# Shaping a minibinder for a Bacteroidota Hsp90 activator homologue

An arginine stands midway along a target helix, between a hydrophobic patch and a lysine-rich stretch. It belongs to the Activator of Hsp90 ATPase homologue 1/2-like C-terminal domain-containing protein from Bacteroidota.

Target sequence: MKRSINLDWFYPYPVEIIWDCLTDAEKLKEWSSLHKTVEFRAEVGFEWMEQQKPRKGWDGKMYFKVLEVAPCEKLVYSFKGGPAPGIITLDTVVTYRLESTNGGTQLYLEHTGFEGLKGVMTSFIMHRGWIKFFAKRLMIYLKQQTHEHSKL

Starting binder sequence: EEEEEEEEELEEEEREEVEEFLAFLRAVLRALERSPDPNSPEAKEMREQVIDALEWFIEDYVND

A model of the two together, with the target as the first chain:
């Protein structure tokens, strides 16, 4: 039993702007729940950890490592977790791809590696999380930045 | 106008995913009801996993 998350969204902003929002540490801290505390660097091998509220079977720790970087095109990182330090029961990979297109940027998100009943159910929860806490927050952040510039 | 339409589109996408999740959970529960051995260790583990996922989902949904 396996499931993959495949999502895509359009943002009416240049690809360089979207890429900067996905990779600039100070911007990420403002909008991304996966980069709350990290001085993120989009460099292969960069690792970080973030903490969420623990739940049954999960100590709340999320472990990440950058696997691929192609500026303004692609960012790949691993996303792992488990019940305790040193025990990994979720071992997944996230891919962002950007495509410059008519009037803006299409962002594609793929999240793979969900296996078994627990993995499949987790994938549904994370799929909603990507929509609510990634796509919506990025849109709100971009609109906020545009609004602030128009006031200058 | 366009910004409000984009937010509504994301909200609809989120609702569709919630409906898909609930449909999946109903399918798992129907499979458990049709199980020839509903008290097997495997069936009990599946029910526990469904309950744990529901608790996680509800907590996330309520706290947002």

The 64-residue minibinder meets that arginine, R128, with both of its helices. Nothing here is measured: all structures and effects on binding are computed. Each design is made from the reference, the best design so far, and compared with it. Replacements are always in the binder.

## The hydrophobic patch and the binder's N-terminal end

Problem: Is any binding penalty predicted from Q49W?

Solution: Yes, a large one. On binder helix 2, Q49 only grazes target L117, K118 and M121, whereas tryptophan presses against them. However, binder F21 loses target M121, so the bulky ring may disturb existing packing.

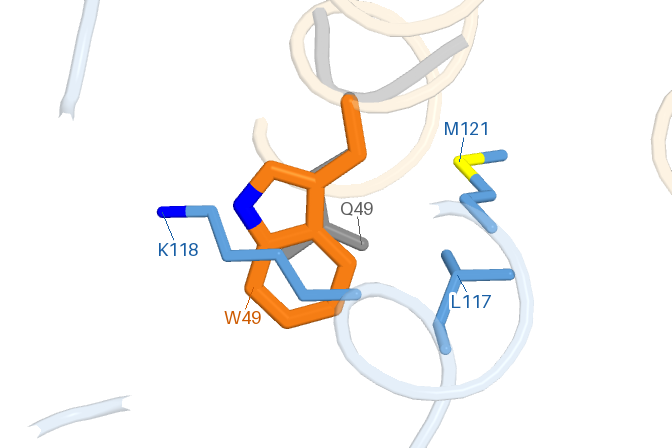
Q49W beside target L117, K118 and M121, with the old side chain gray, the new one orange and target residues blue. Dashes in these pictures mark polar contacts in a single prediction; some don't hold up in repeat predictions, and the text doesn't count them.

Problem: For predicted binding, is E6A with F21L an upgrade or a downgrade?

Solution: A steep downgrade. On helix 1, alanine gives up E6's faint contact with target M139 and K143. Leucine keeps F21's contacts with target M121 and F124 but misses I125. It may underfill the patch, though the replacements cannot be judged separately.

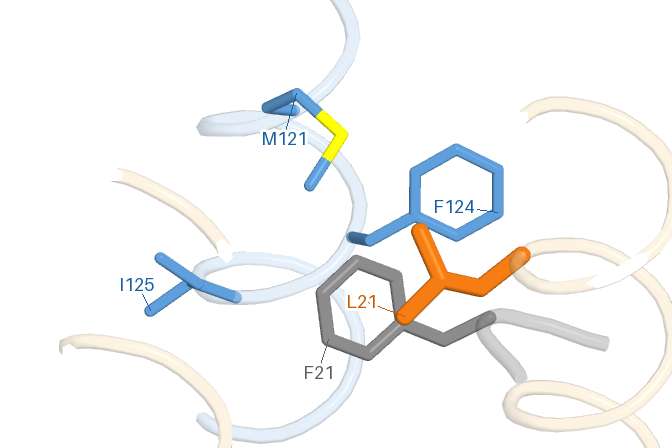
F21L with target M121, F124 and I125.

Problem: Compared with the reference, does E6Q with F21V improve modelled binding?

Solution: No, it declines sharply. The binder cannot be placed reliably, so there are no new contacts to read. Both designs lacking the F21 ring fare badly, suggesting that it matters, although both also alter E6.

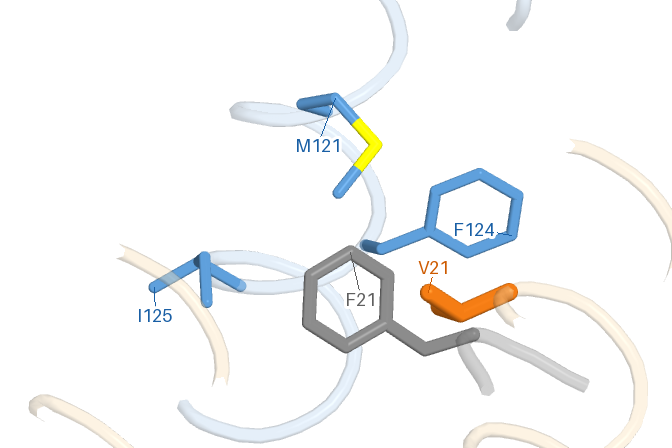
F21V with target M121, F124 and I125.

Problem: Does E11P carry a predicted binding penalty?

Solution: Yes, it does. Binder E11 brushes target K136, while proline makes no lasting contact, and neighbouring binder L10 loses target A135 and K136. Proline lacks a backbone hydrogen-bond donor and probably distorts helix 1.

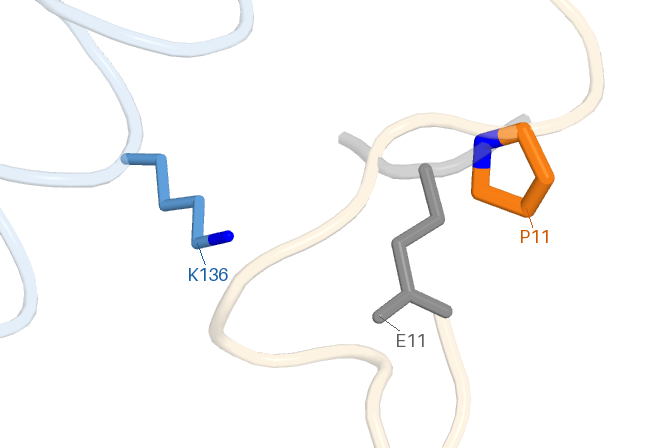
E11P near target K136.

## The central arginine and the adjoining patch

Problem: Is F57E a computed upgrade or downgrade for binding?

Solution: A downgrade. On helix 2, F57 lies against target R128, and glutamate exchanges that packing for a salt bridge. The charge pair apparently cannot make up for losing a large nonpolar ring.

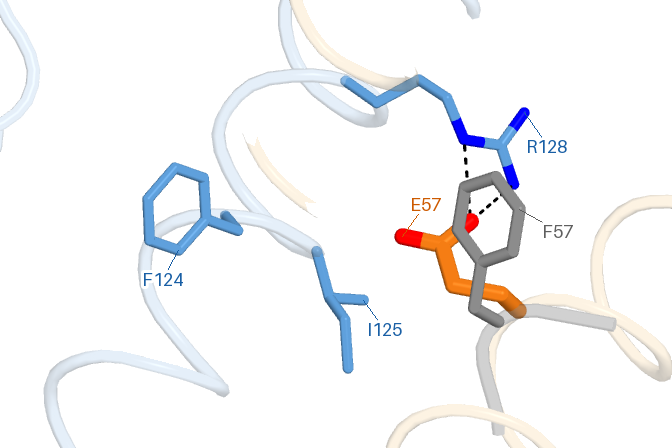
F57E with target F124, I125 and R128.

Problem: Is F24W expected to bind better than the reference?

Solution: No, predicted binding falls heavily. From helix 1, either ring contacts target L117, V120, M121 and F124. Elsewhere, binder L25, L10 and E3 lose packing against target M121, A135 and K143, respectively. The larger ring may shift the whole helix.

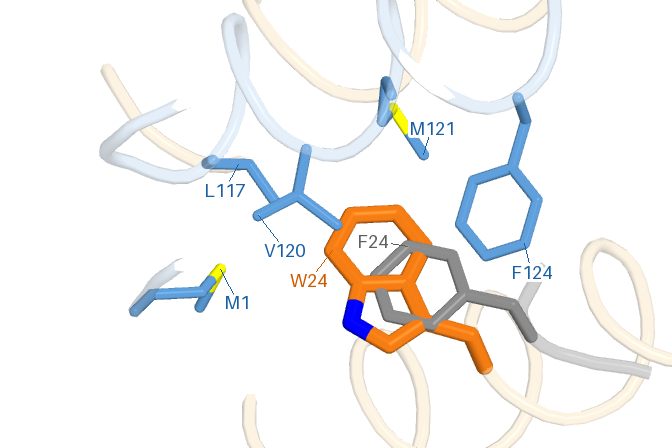
F24W among target L117, V120, M121 and F124.

## Along the lysine-rich stretch

Problem: Is any binding penalty predicted from E7L with E11D?

Solution: None; it's a bonus, and this design becomes the reference. Binder E7 hardly reaches target I140, but leucine settles against M139 and I140. At position 11, aspartate turns a glancing contact with target K136 into a salt bridge. Both changes suit their partners chemically, so neither earns sole credit.

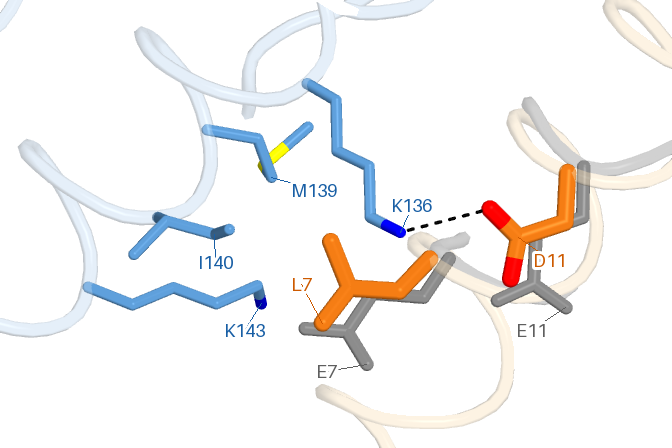
E7L and E11D with target K136, M139, I140 and K143.

Problem: For modelled binding, is L10F an upgrade or a downgrade?

Solution: An upgrade, and it is carried forward. Phenylalanine retains leucine's contacts with target W9, A135 and K136 and extends to M139, which binder E6 relinquishes. This spot between a target strand and helix seems to have room for a broader hydrophobic side chain.

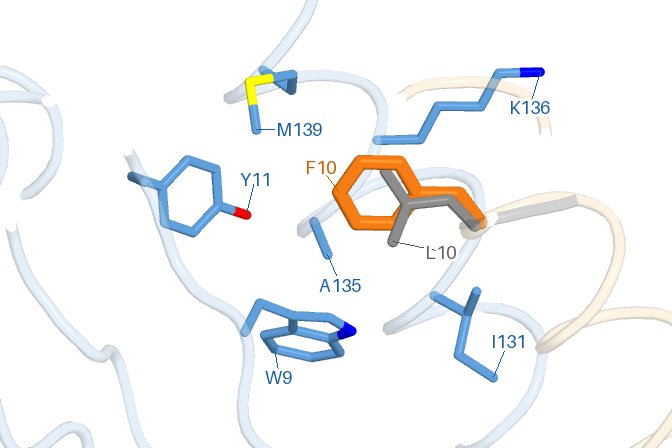
L10F with target W9, A135, K136 and M139.

## Around the arginines and the basic loop

Problem: Does E17A with V18S improve predicted binding over the reference?

Solution: No, it declines. In the middle of helix 1, E17 forms a salt bridge with target R3, hydrogen-bonds to H127 and rests against H127 and R128. Alanine keeps only the H127 packing. Serine hydrogen-bonds to target R128, which V18 merely skims. The lost glutamate interactions plausibly outweigh that gain.

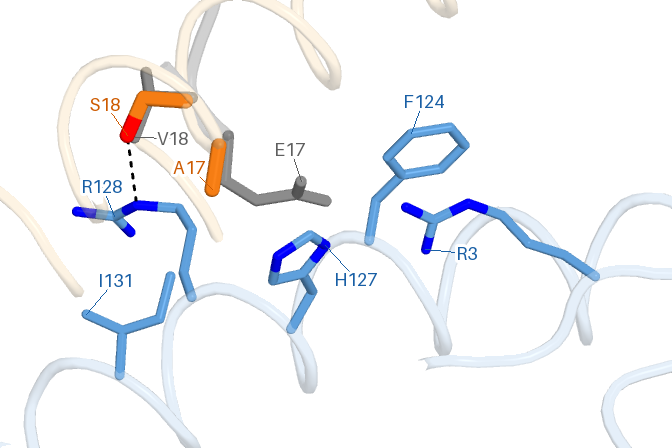
E17A and V18S with target R3, H127 and R128.

Problem: Does D60I bring a computed binding penalty?

Solution: Yes, a penalty. Near the end of helix 2, isoleucine trades D60's salt bridge with target R55 for packing against I125 and F133. Binder F21 also loses target I125, and binder D64 loses its bridge to target R128. Here the new packing seems insufficient compensation.

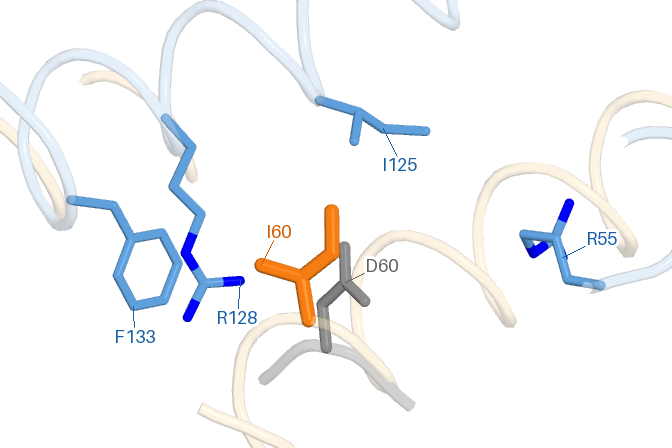
D60I with target R55, I125, R128 and F133.

Problem: Is E14D an upgrade or a downgrade in expected binding?

Solution: A downgrade. On helix 1, either acid pairs with target R128 and touches K132, but only glutamate also lies along R128. Its extra methylene may provide a fit that charge alone does not.

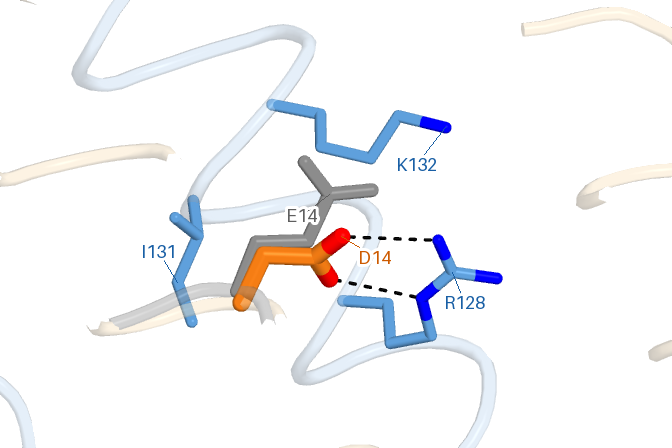
E14D with target R128, I131 and K132.

Problem: Is E59D predicted to bind better than the reference?

Solution: No, it is on a par, and the reference stays. Both acids reach from helix 2 to form salt bridges with K53 and R55 in a target loop. Aspartate adds packing against R55 without evident benefit, suggesting that this loop accepts either length.

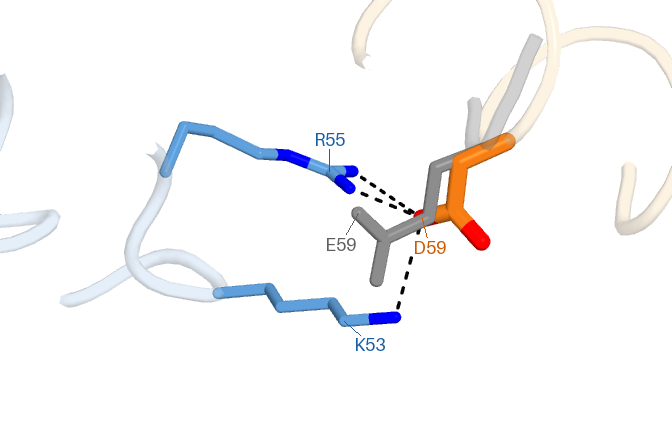
E59D facing target K53 and R55.

Problem: Is any binding penalty predicted from V18S with D60I?

Solution: None; it's a bonus, and both enter the reference. Serine again turns valine's faint contact with target R128 into a hydrogen bond. Isoleucine gives up the bridge to target R55 and meets F133.

Since D60I alone does worse against the same reference, serine makes the difference in this pairing. Binder D64 loses its bridge to target R128 in both designs, so S18 may supply a substitute partner, this time with E17 intact. V18S by itself remains untested.

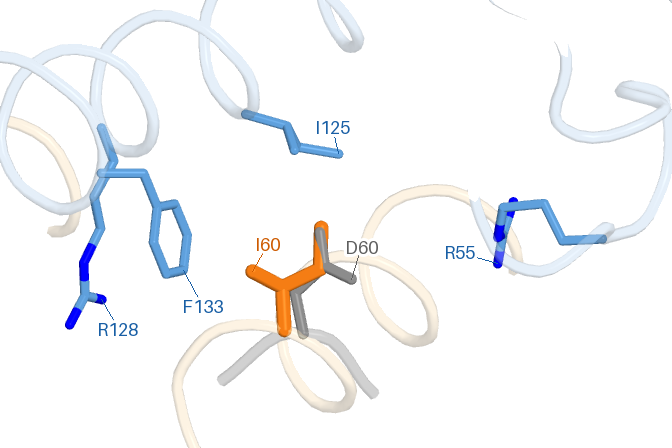
D60I alongside target R55, I125, R128 and F133.

## Both binder helices at the hydrophobic patch

Problem: For computed binding, is F24A with E55L an upgrade or a downgrade?

Solution: A downgrade. Alanine keeps target F124 but loses F24's contacts with L117, V120 and M121. On helix 2, E55 scarcely meets target R55, and leucine finds no stable partner. Losing the ring is the likelier cause, though this design does not isolate it.

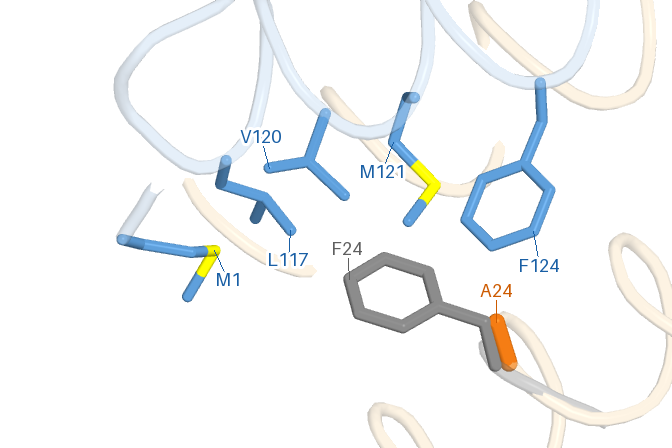
F24A among target L117, V120, M121 and F124.

Problem: Does F57M improve modelled binding over the reference?

Solution: No, it drops sharply, and no dependable bound arrangement emerges. In the reference, F57 only lightly touches target I125 and R128, which does not explain so large an effect. Since glutamate also does worse here, the ring may support the binder's own fold.

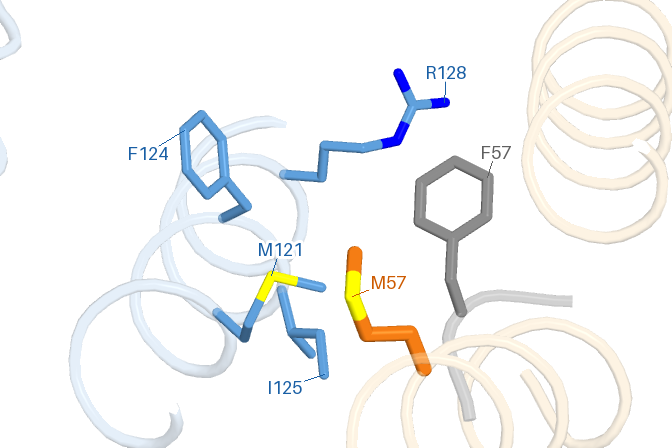
F57M with target M121, F124, I125 and R128.

Problem: Is a binding penalty expected from M46Q?

Solution: None, and no bonus either, so methionine stays. From helix 2, both side chains lean on target L117. Their similar lengths may matter more than polarity at this edge of the patch.

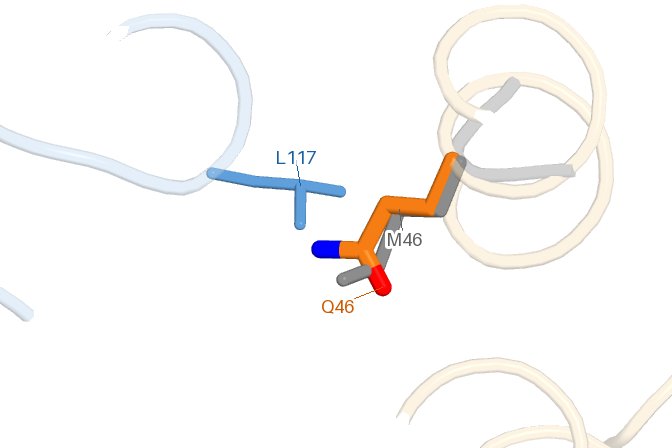
M46Q beside target L117.

## The whole interface

The best design carries E7L, L10F, E11D, V18S and D60I. Its predicted binding is far better than the starting design's, and its interface is modelled with confidence.

Final sequence: EEEEEELEEFDEEEREESEEFLAFLRAVLRALERSPDPNSPEAKEMREQVIDALEWFIEIYVND

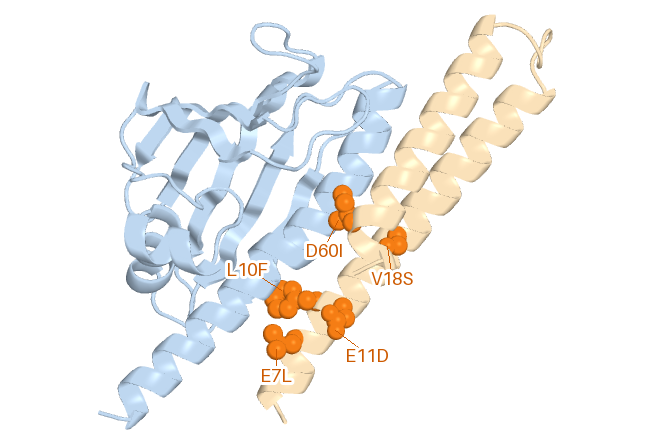
The final complex, with the target pale blue, the binder pale orange and side chains that differ from the start as orange spheres.

The predictions favor phenylalanine at binder positions 21 and 24, over the target patch from L117 to I125, and at 57, perhaps as structural support. Farther along the target helix, they favor a ring at binder position 10 between target W9 and M139, and leucine at 7 against M139 and I140, paired with aspartate at 11 for K136.

Around target R128, they favor glutamates at binder positions 14 and 17, with serine at 18 and isoleucine at 60 introduced together. Binder position 59 accepts either acid, and 46 accepts methionine or glutamine.

They disfavor tryptophan at 24 or 49, proline at 11, a shorter acid at 14, isoleucine at 60 without serine at 18, and designs that remove the rings at 21, 24 or 57.